Interviewer: What is the target, and where is its site?

Designer: It is a CARD domain-containing protein from cichlid fish, possibly just one domain of it. The site is mostly helical, with a few loop residues, and mixes nonpolar and charged side chains.

Interviewer: The target sequence is: MLMAVRSQFMDIVSEPVLRRLLDKLLERRVIIDEEMDLGGADGRVNNARRVIDVVRRKGSQACSALIAALCEVDLFLSQELQLM

The starting design, a 94-residue minibinder, is: SLRRDMRLIRKIFKQGALPPKAVRRALELVGEAANGSLQFDDRKAAYHKVAALKFLNQAADAENDAKERARLVKKARKAFKKLDKRIRELLRQQ

Predicted complex (target, then binder):
Amino acid sequence: MLMAVRSQFMDIVSEPVLRRLLDKLLERRVIIDEEMDLGGADGRVNNARRVIDVVRRKGSQACSALIAALCEVDLFLSQELQLM
Amino acid sequence: SLRRDMRLIRKIFKQGALPPKAVRRALELVGEAANGSLQFDDRKAAYHKVAALKFLNQAADAENDAKERARLVKKARKAFKKLDKRIRELLRQQ
């Protein structure tokens, strides 16, 4: 599921939405700081790629958690990606 | 409100060249407007929302390249004009 929408997610997700999404994923322990060591030199697209790829590689439970968090942060994006 | 958000976005796009801060403000407002217009469940509006968001995201990414930023803002402005027209039509039908 997340693999199919990877490119579109990277195109549409804004930096503020991505930051809020990352905060929720860290808070819920879906990811850890070491996995998401996002330096100031990394741009929006690279950070979006890293988030979705790390979560995807962690399995279906992590993917479901990302989808739930995204629905909370940006309902329009979630609907447009057909994740609801 | 959706009407207020659209009005504010119009004002931002009336500026000439948009500096990075204005691009980020426009991006925030378009995002809020995108959520506010979900009530219409309208595919034309959704298409124009996606286009505007894509070009604004790319413009924000180009913060150190004023020429590229200006090119992308021009594309975002065109997409926004189509979104604005469609939202006005939908509001009139209420």

How are its variants judged?

Designer: Every structure and every verdict on binding comes from prediction, not measurement. Each step mutates the best binder so far, the incumbent, and is compared with it.

Interviewer: Binder Lys49, on helix 3, rests against target Phe76. Would the K49A variant be predicted to bind more weakly or more strongly?

Designer: Far more weakly, most likely. No reliable pose emerges, so the start stays. Shortening the side chain may remove support that this particular interface needs.

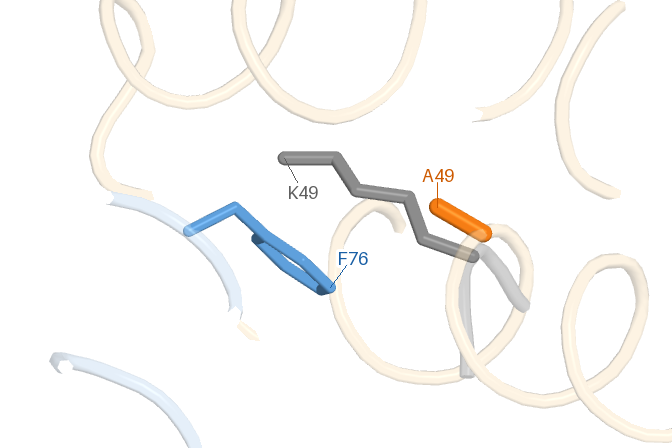
K49A is overlaid on the earlier pose near target Phe76, with the old side chain gray, the new one orange and target residues blue. Dashes in these pictures mark polar contacts in a single prediction; the text goes by what most predictions agree on, which may be fewer bonds.

Interviewer: Binder Val50 touches target Ile12, Phe76 and Glu80. Is predicted binding increased, decreased or unchanged by V50M?

Designer: Essentially unchanged, so valine stays. Methionine keeps those contacts and reaches target Gln8, but valine apparently covers the useful surface already.

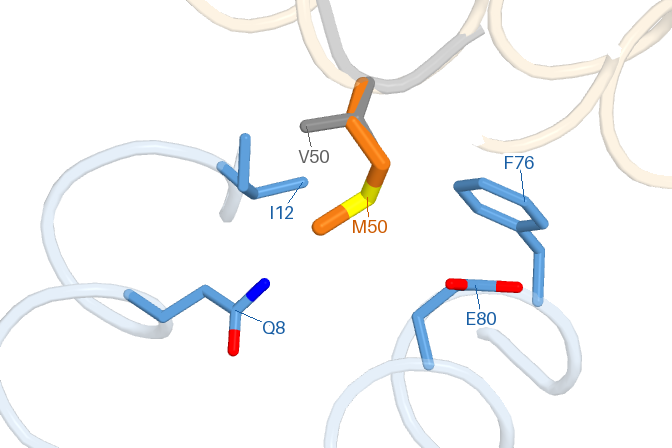
V50M is shown with target Gln8, Ile12, Phe76 and Glu80.

Interviewer: On helix 2, binder Leu27 lies against target Ser14. With L27K, should we expect improvement?

Designer: No, expect a steep decline, with no dependable placement on the target. A charged tip probably suits this spot less well than leucine's nonpolar branch.

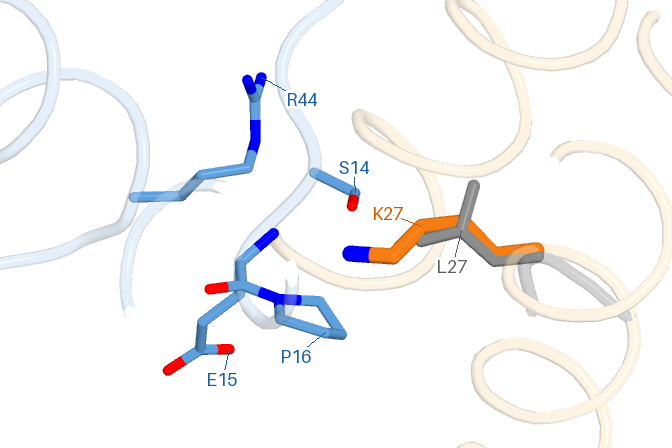
L27K is overlaid on the earlier pose near target Ser14, Glu15, Pro16 and Arg44.

Interviewer: Binder Ala34 touches target Phe76. Binder Asn57 hydrogen-bonds to the backbone of target Asp11, Ile12 and Val13, and binder Asp61 forms a salt bridge with target Arg44. How would you describe the combined impact of A34V, N57K and D61Y?

Designer: Strongly negative, by prediction, and the pose becomes uncertain. Lysine cannot reproduce asparagine's hydrogen-bonding pattern, tyrosine lacks aspartate's charge, and valine adds bulk. Any of these could contribute.

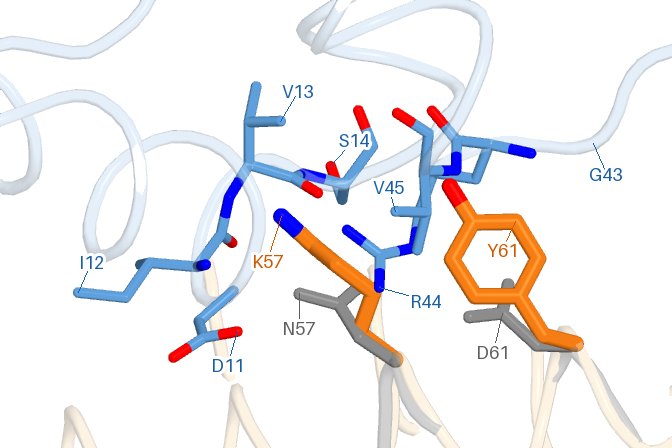
N57K and D61Y are overlaid on the earlier pose near target Asp11, Ile12, Val13 and Arg44.

Interviewer: Binder Val50 and Leu53 both touch target Phe76, while binder Asn57 makes those backbone bonds. Assess whether V50E, L53F and N57G together damage binding.

Designer: They do; predicted binding suffers badly, leaving no credible pose. Glutamate may repel target Glu80, phenylalanine may crowd the interface, and glycine has no side chain to bond with. Their effects can't be separated.

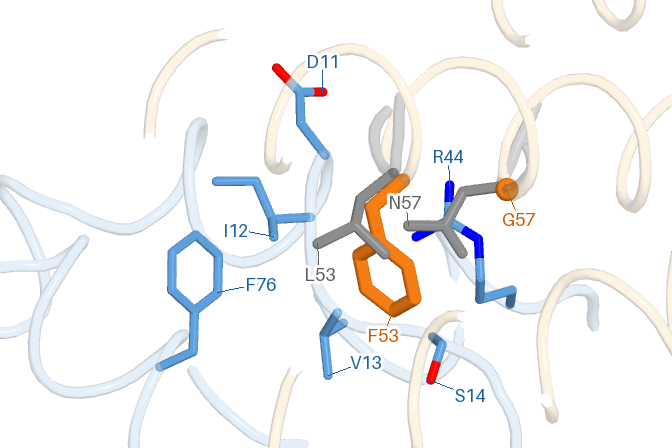
N57G and L53F are overlaid on the earlier pose near target Asp11, Ile12, Val13 and Phe76.

Interviewer: Binder Leu53 contacts only target Phe76. Would L53K be expected to weaken binding or strengthen it?

Designer: Strengthen it, by prediction, and this becomes the incumbent. Lysine touches target Ile12 as well as Phe76, and forms a salt bridge with target Asp74. Its carbon chain plausibly substitutes for leucine while its tip pairs with the acid.

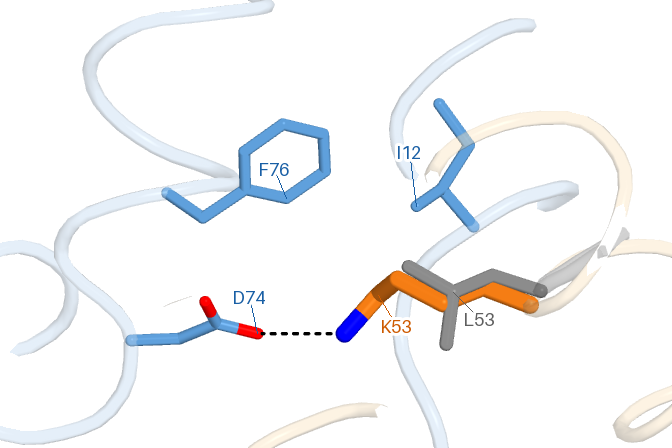
L53K is shown with target Ile12, Asp74 and Phe76.

Interviewer: Binder Gly31, on helix 2, has no consistent target contact. Classify the effect of G31V on predicted binding.

Designer: Greatly decreased, so glycine stays. Valine reaches target Val17, and binder Glu28, Asn35 and Lys54 gain contacts with target Pro16, Leu75 and Asp11, respectively. These gains don't explain the decline.

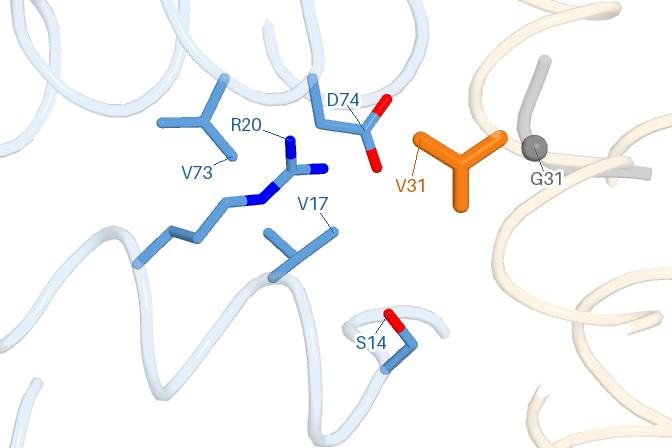
G31V is shown with target Ser14, Val17, Arg20, Val73 and Asp74.

Interviewer: Binder Lys49 still leans on target Phe76. If we introduce K49A into the binder carrying Lys53, should we expect improvement?

Designer: Yes, a large improvement is expected, making this the incumbent. Alanine keeps the Phe76 contact, binder Ala46 joins it, and binder Lys54 meets target Asp11. A small side chain may let helix 3 settle closer. Since the same mutation fares badly in the starting design, it seems to need support elsewhere, here from Lys53.

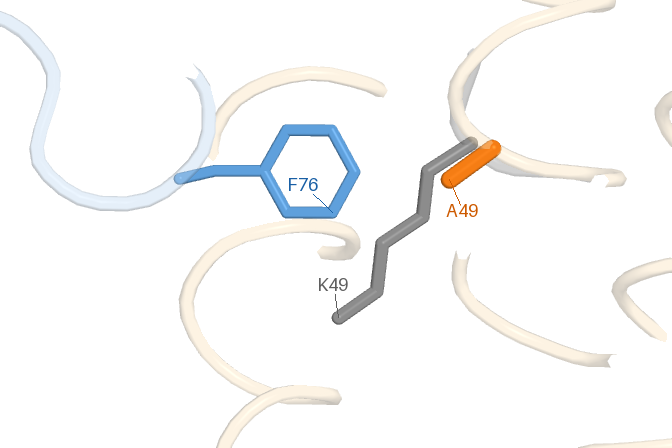
K49A is shown with target Phe76.

Interviewer: Binder Ala34 meets target Phe76 from helix 2. What impact would A34E have on predicted binding?

Designer: Very negative, most likely. The binder has no convincing placement, perhaps because a larger, charged side chain fits poorly against the aromatic ring and near target Asp74 and Glu80.

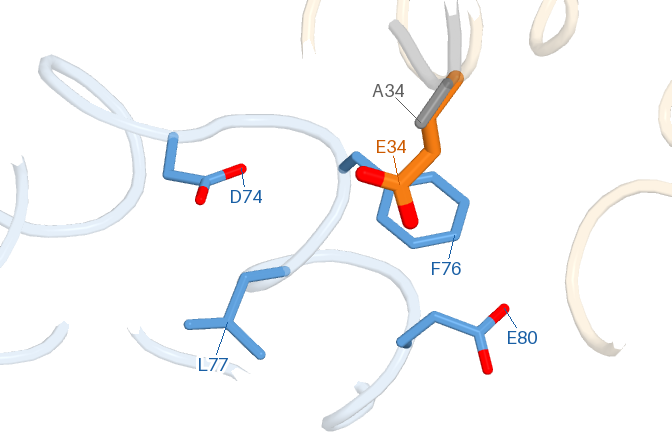
A34E is overlaid on the earlier pose near target Asp74, Phe76, Leu77 and Glu80.

Interviewer: Binder Ile9, on helix 1, has no regular target contact. Binder Asn35 hydrogen-bonds to target Phe76's backbone, and binder Leu38 touches target Leu75, Phe76 and Gln79. Do I9L, N35K and L38E together damage binding?

Designer: They do; modelled binding falls sharply, with no trustworthy pose. Losing the amide's hydrogen bond or charging a nonpolar contact could be responsible, but no mutation is isolated.

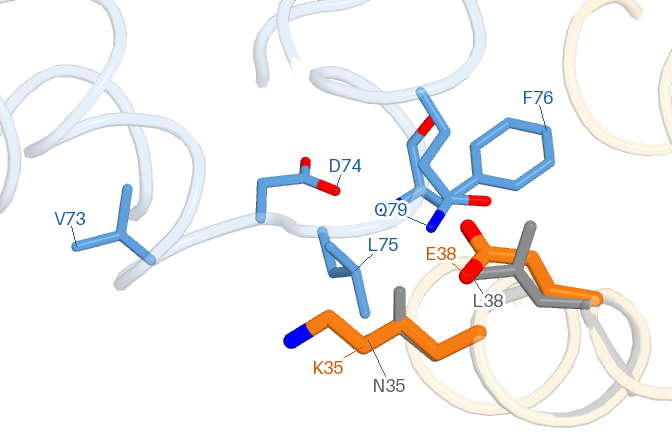
L38E and N35K are overlaid on the earlier pose near target Asp74, Leu75, Phe76 and Gln79.

Interviewer: Binder Gly31 still lacks a steady partner. With Ala49 now in the binder, would G31V make predicted binding weaker or stronger?

Designer: Probably neither; it is roughly equal, and the incumbent stays. Valine touches target Val17, binder Glu28 meets target Pro16, and binder Asn35 gains hydrogen bonds to target Asp74 and the Leu75 backbone. Binder Lys53 loses target Ile12, however, which may offset the gains.

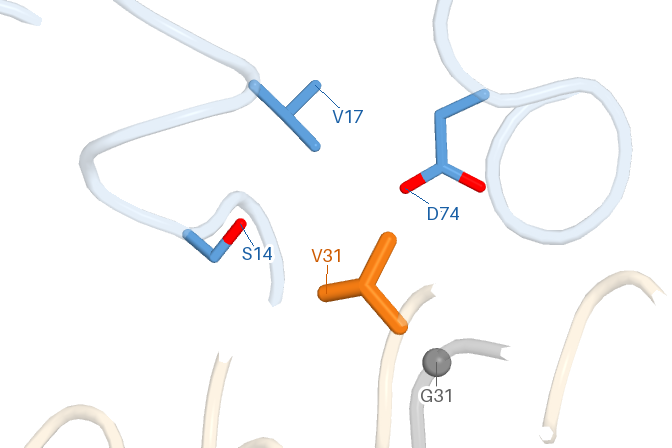
G31V is shown with target Ser14, Val17 and Asp74.

Interviewer: Binder Asp41 sits in a loop, without lasting target contact. How would you classify D41N?

Designer: Predicted binding is about unchanged, so it isn't kept. Asparagine finds no partner either, suggesting this charge matters little to the interface.

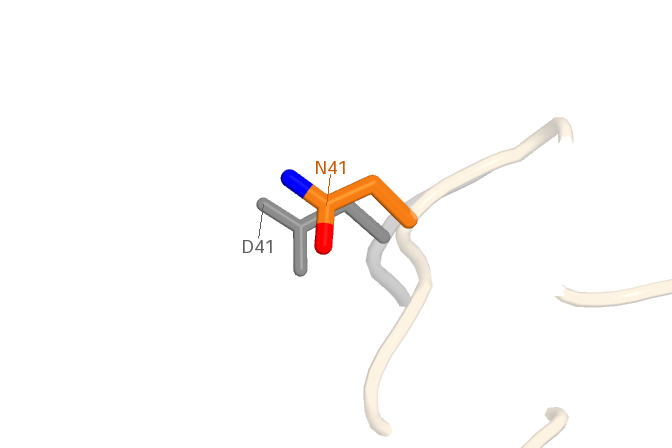
D41N is shown, with no target residue close enough to draw.

Interviewer: Binder Tyr47, on helix 3, makes no persistent target contact. Should we expect Y47K to improve the binder?

Designer: No, expect no meaningful change, and tyrosine stays. Lysine doesn't engage the target either, which probably explains the tolerance.

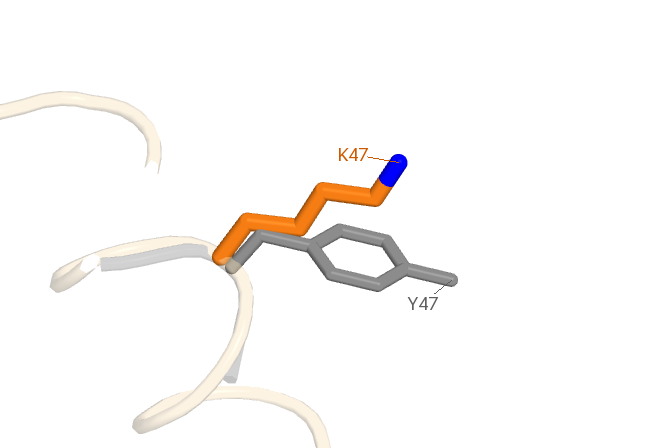
Y47K is shown, with no target residue within drawing range.

Interviewer: Binder Leu8, on helix 1, has no stable contact with the target. How would you describe the impact of L8E?

Designer: Negligible, by prediction, and it isn't carried forward. Glutamate also stays clear of the target, so this position appears to lie outside the interface.

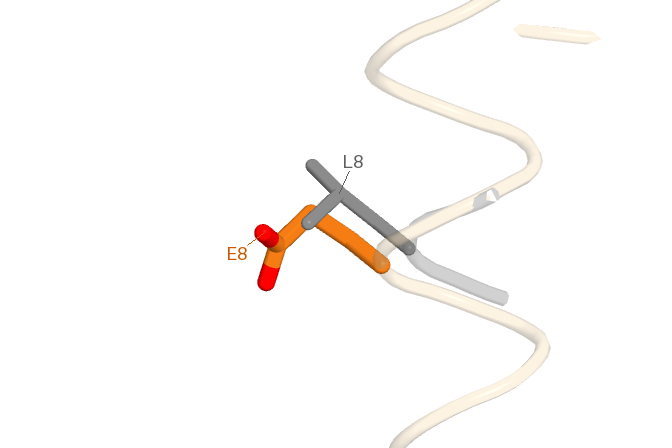
L8E is shown, with no target residue near enough to include.

Interviewer: Binder Lys53 touches target Ile12 and Phe76 and pairs with target Asp74. Assess whether K53E damages binding.

Designer: It does; expected binding suffers greatly, and the pose is unresolved. Reversing the charge probably turns attraction to Asp74 into repulsion, while placing an acid beside nonpolar side chains.

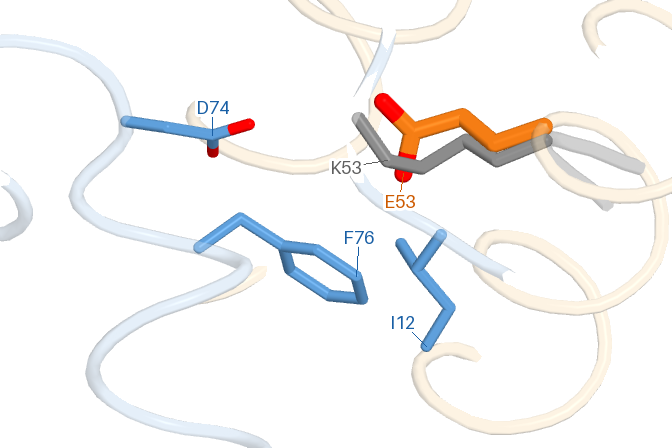
K53E is overlaid on the earlier pose near target Ile12, Asp74 and Phe76.

Interviewer: Binder Asp61, on helix 3, lies against target Arg44 in a salt bridge. Would the D61E variant bind more weakly or more strongly in the prediction?

Designer: Far more weakly, most likely. Glutamate retains both the packing and the bridge, so the contacts don't account for it. The extra carbon might impose a less comfortable geometry.

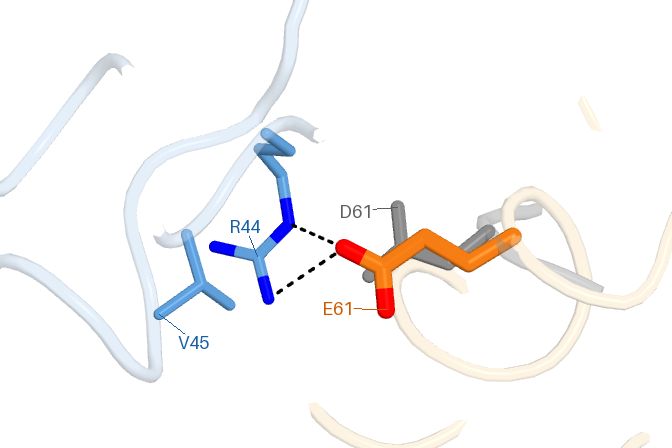
D61E is shown with target Arg44 and Val45.

Interviewer: Binder Asn35 bonds to the backbone of target Phe76. Is predicted binding increased, decreased or unchanged by N35R?

Designer: Decreased. Arginine only grazes target Val73, Asp74, Leu75 and Phe76, and the hydrogen bond disappears. It is probably too long to stand in for the short amide.

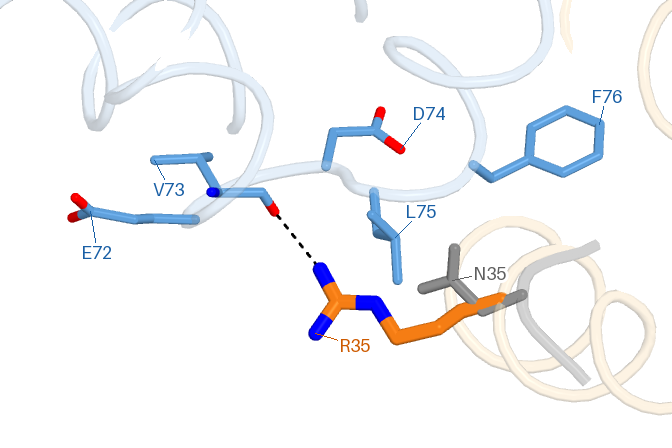
N35R is shown with target Glu72, Val73, Asp74, Leu75 and Phe76.

Interviewer: Binder Gly31 and Tyr47 lack steady target contacts, while binder Lys53 meets target Ile12, Phe76 and Asp74. If we introduce G31V, Y47K and K53L together, should we expect improvement?

Designer: Yes, improvement is expected, and all three are kept. Leucine gives up the salt bridge but holds target Ile12 and Phe76. Valine touches target Val17, and binder Lys47 remains unengaged. Binder Asn35 adds hydrogen bonds to target Asp74 and the Leu75 backbone, and rests against Phe76.

Perhaps leucine accommodates the arrangement around Val31 better than lysine, which loses its Ile12 contact when G31V alone is added to the same incumbent. Still, no single mutation can take the credit.

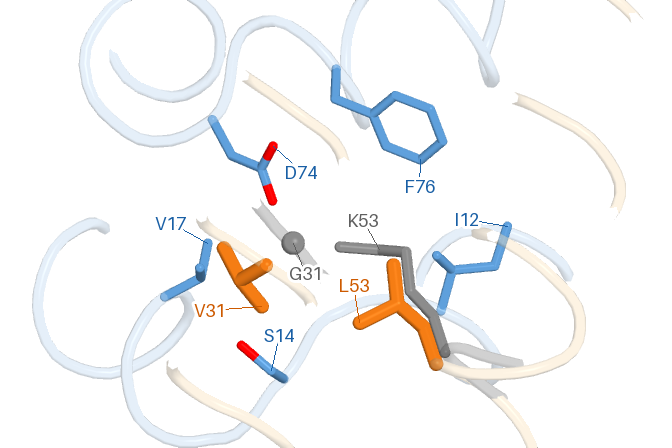
K53L and G31V are shown with target Ile12, Ser14, Val17, Asp74 and Phe76.

Interviewer: Which design is best overall?

Designer: That one. It differs from the start by G31V, Y47K and K49A, with position 53 back to leucine. It is predicted to bind far better than the start, with a confidently modelled interface.

Its sequence is: SLRRDMRLIRKIFKQGALPPKAVRRALELVVEAANGSLQFDDRKAAKHAVAALKFLNQAADAENDAKERARLVKKARKAFKKLDKRIRELLRQQ

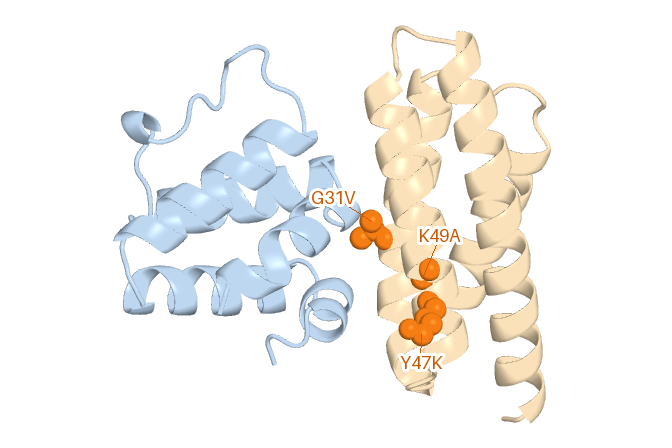
The final complex shows the target in pale blue and the binder in pale orange, with side chains that differ from the start as orange spheres.

Interviewer: What does this target want from a binder?

Designer: The predictions favor a nonpolar cradle for target Phe76, built from binder helices 2 and 3: small alanines at 34, 46 and 49, alongside Leu38, Val50 and Leu53. Methionine is tolerated at 50, and lysine can serve at 53 by reaching target Asp74. Binder Leu27 and Val31 extend the contact to target Ser14 and Val17.

They also favor short polar side chains: binder Asn35 and Asn57 for the target's backbone, and binder Asp61 for target Arg44. Binder Arg43 pairs with target Glu80 and binder Lys54 touches target Asp11 and Ile12, though neither is varied.

They argue against acids at binder positions 34 and 53, lysine at 27, arginine at 35 and even glutamate at 61. The single mutations at 8, 41 and 47 matter little. Ala49 and Val31 depend on the rest of the binder, so judge them in combination, and avoid assuming that more contacts mean better predicted binding.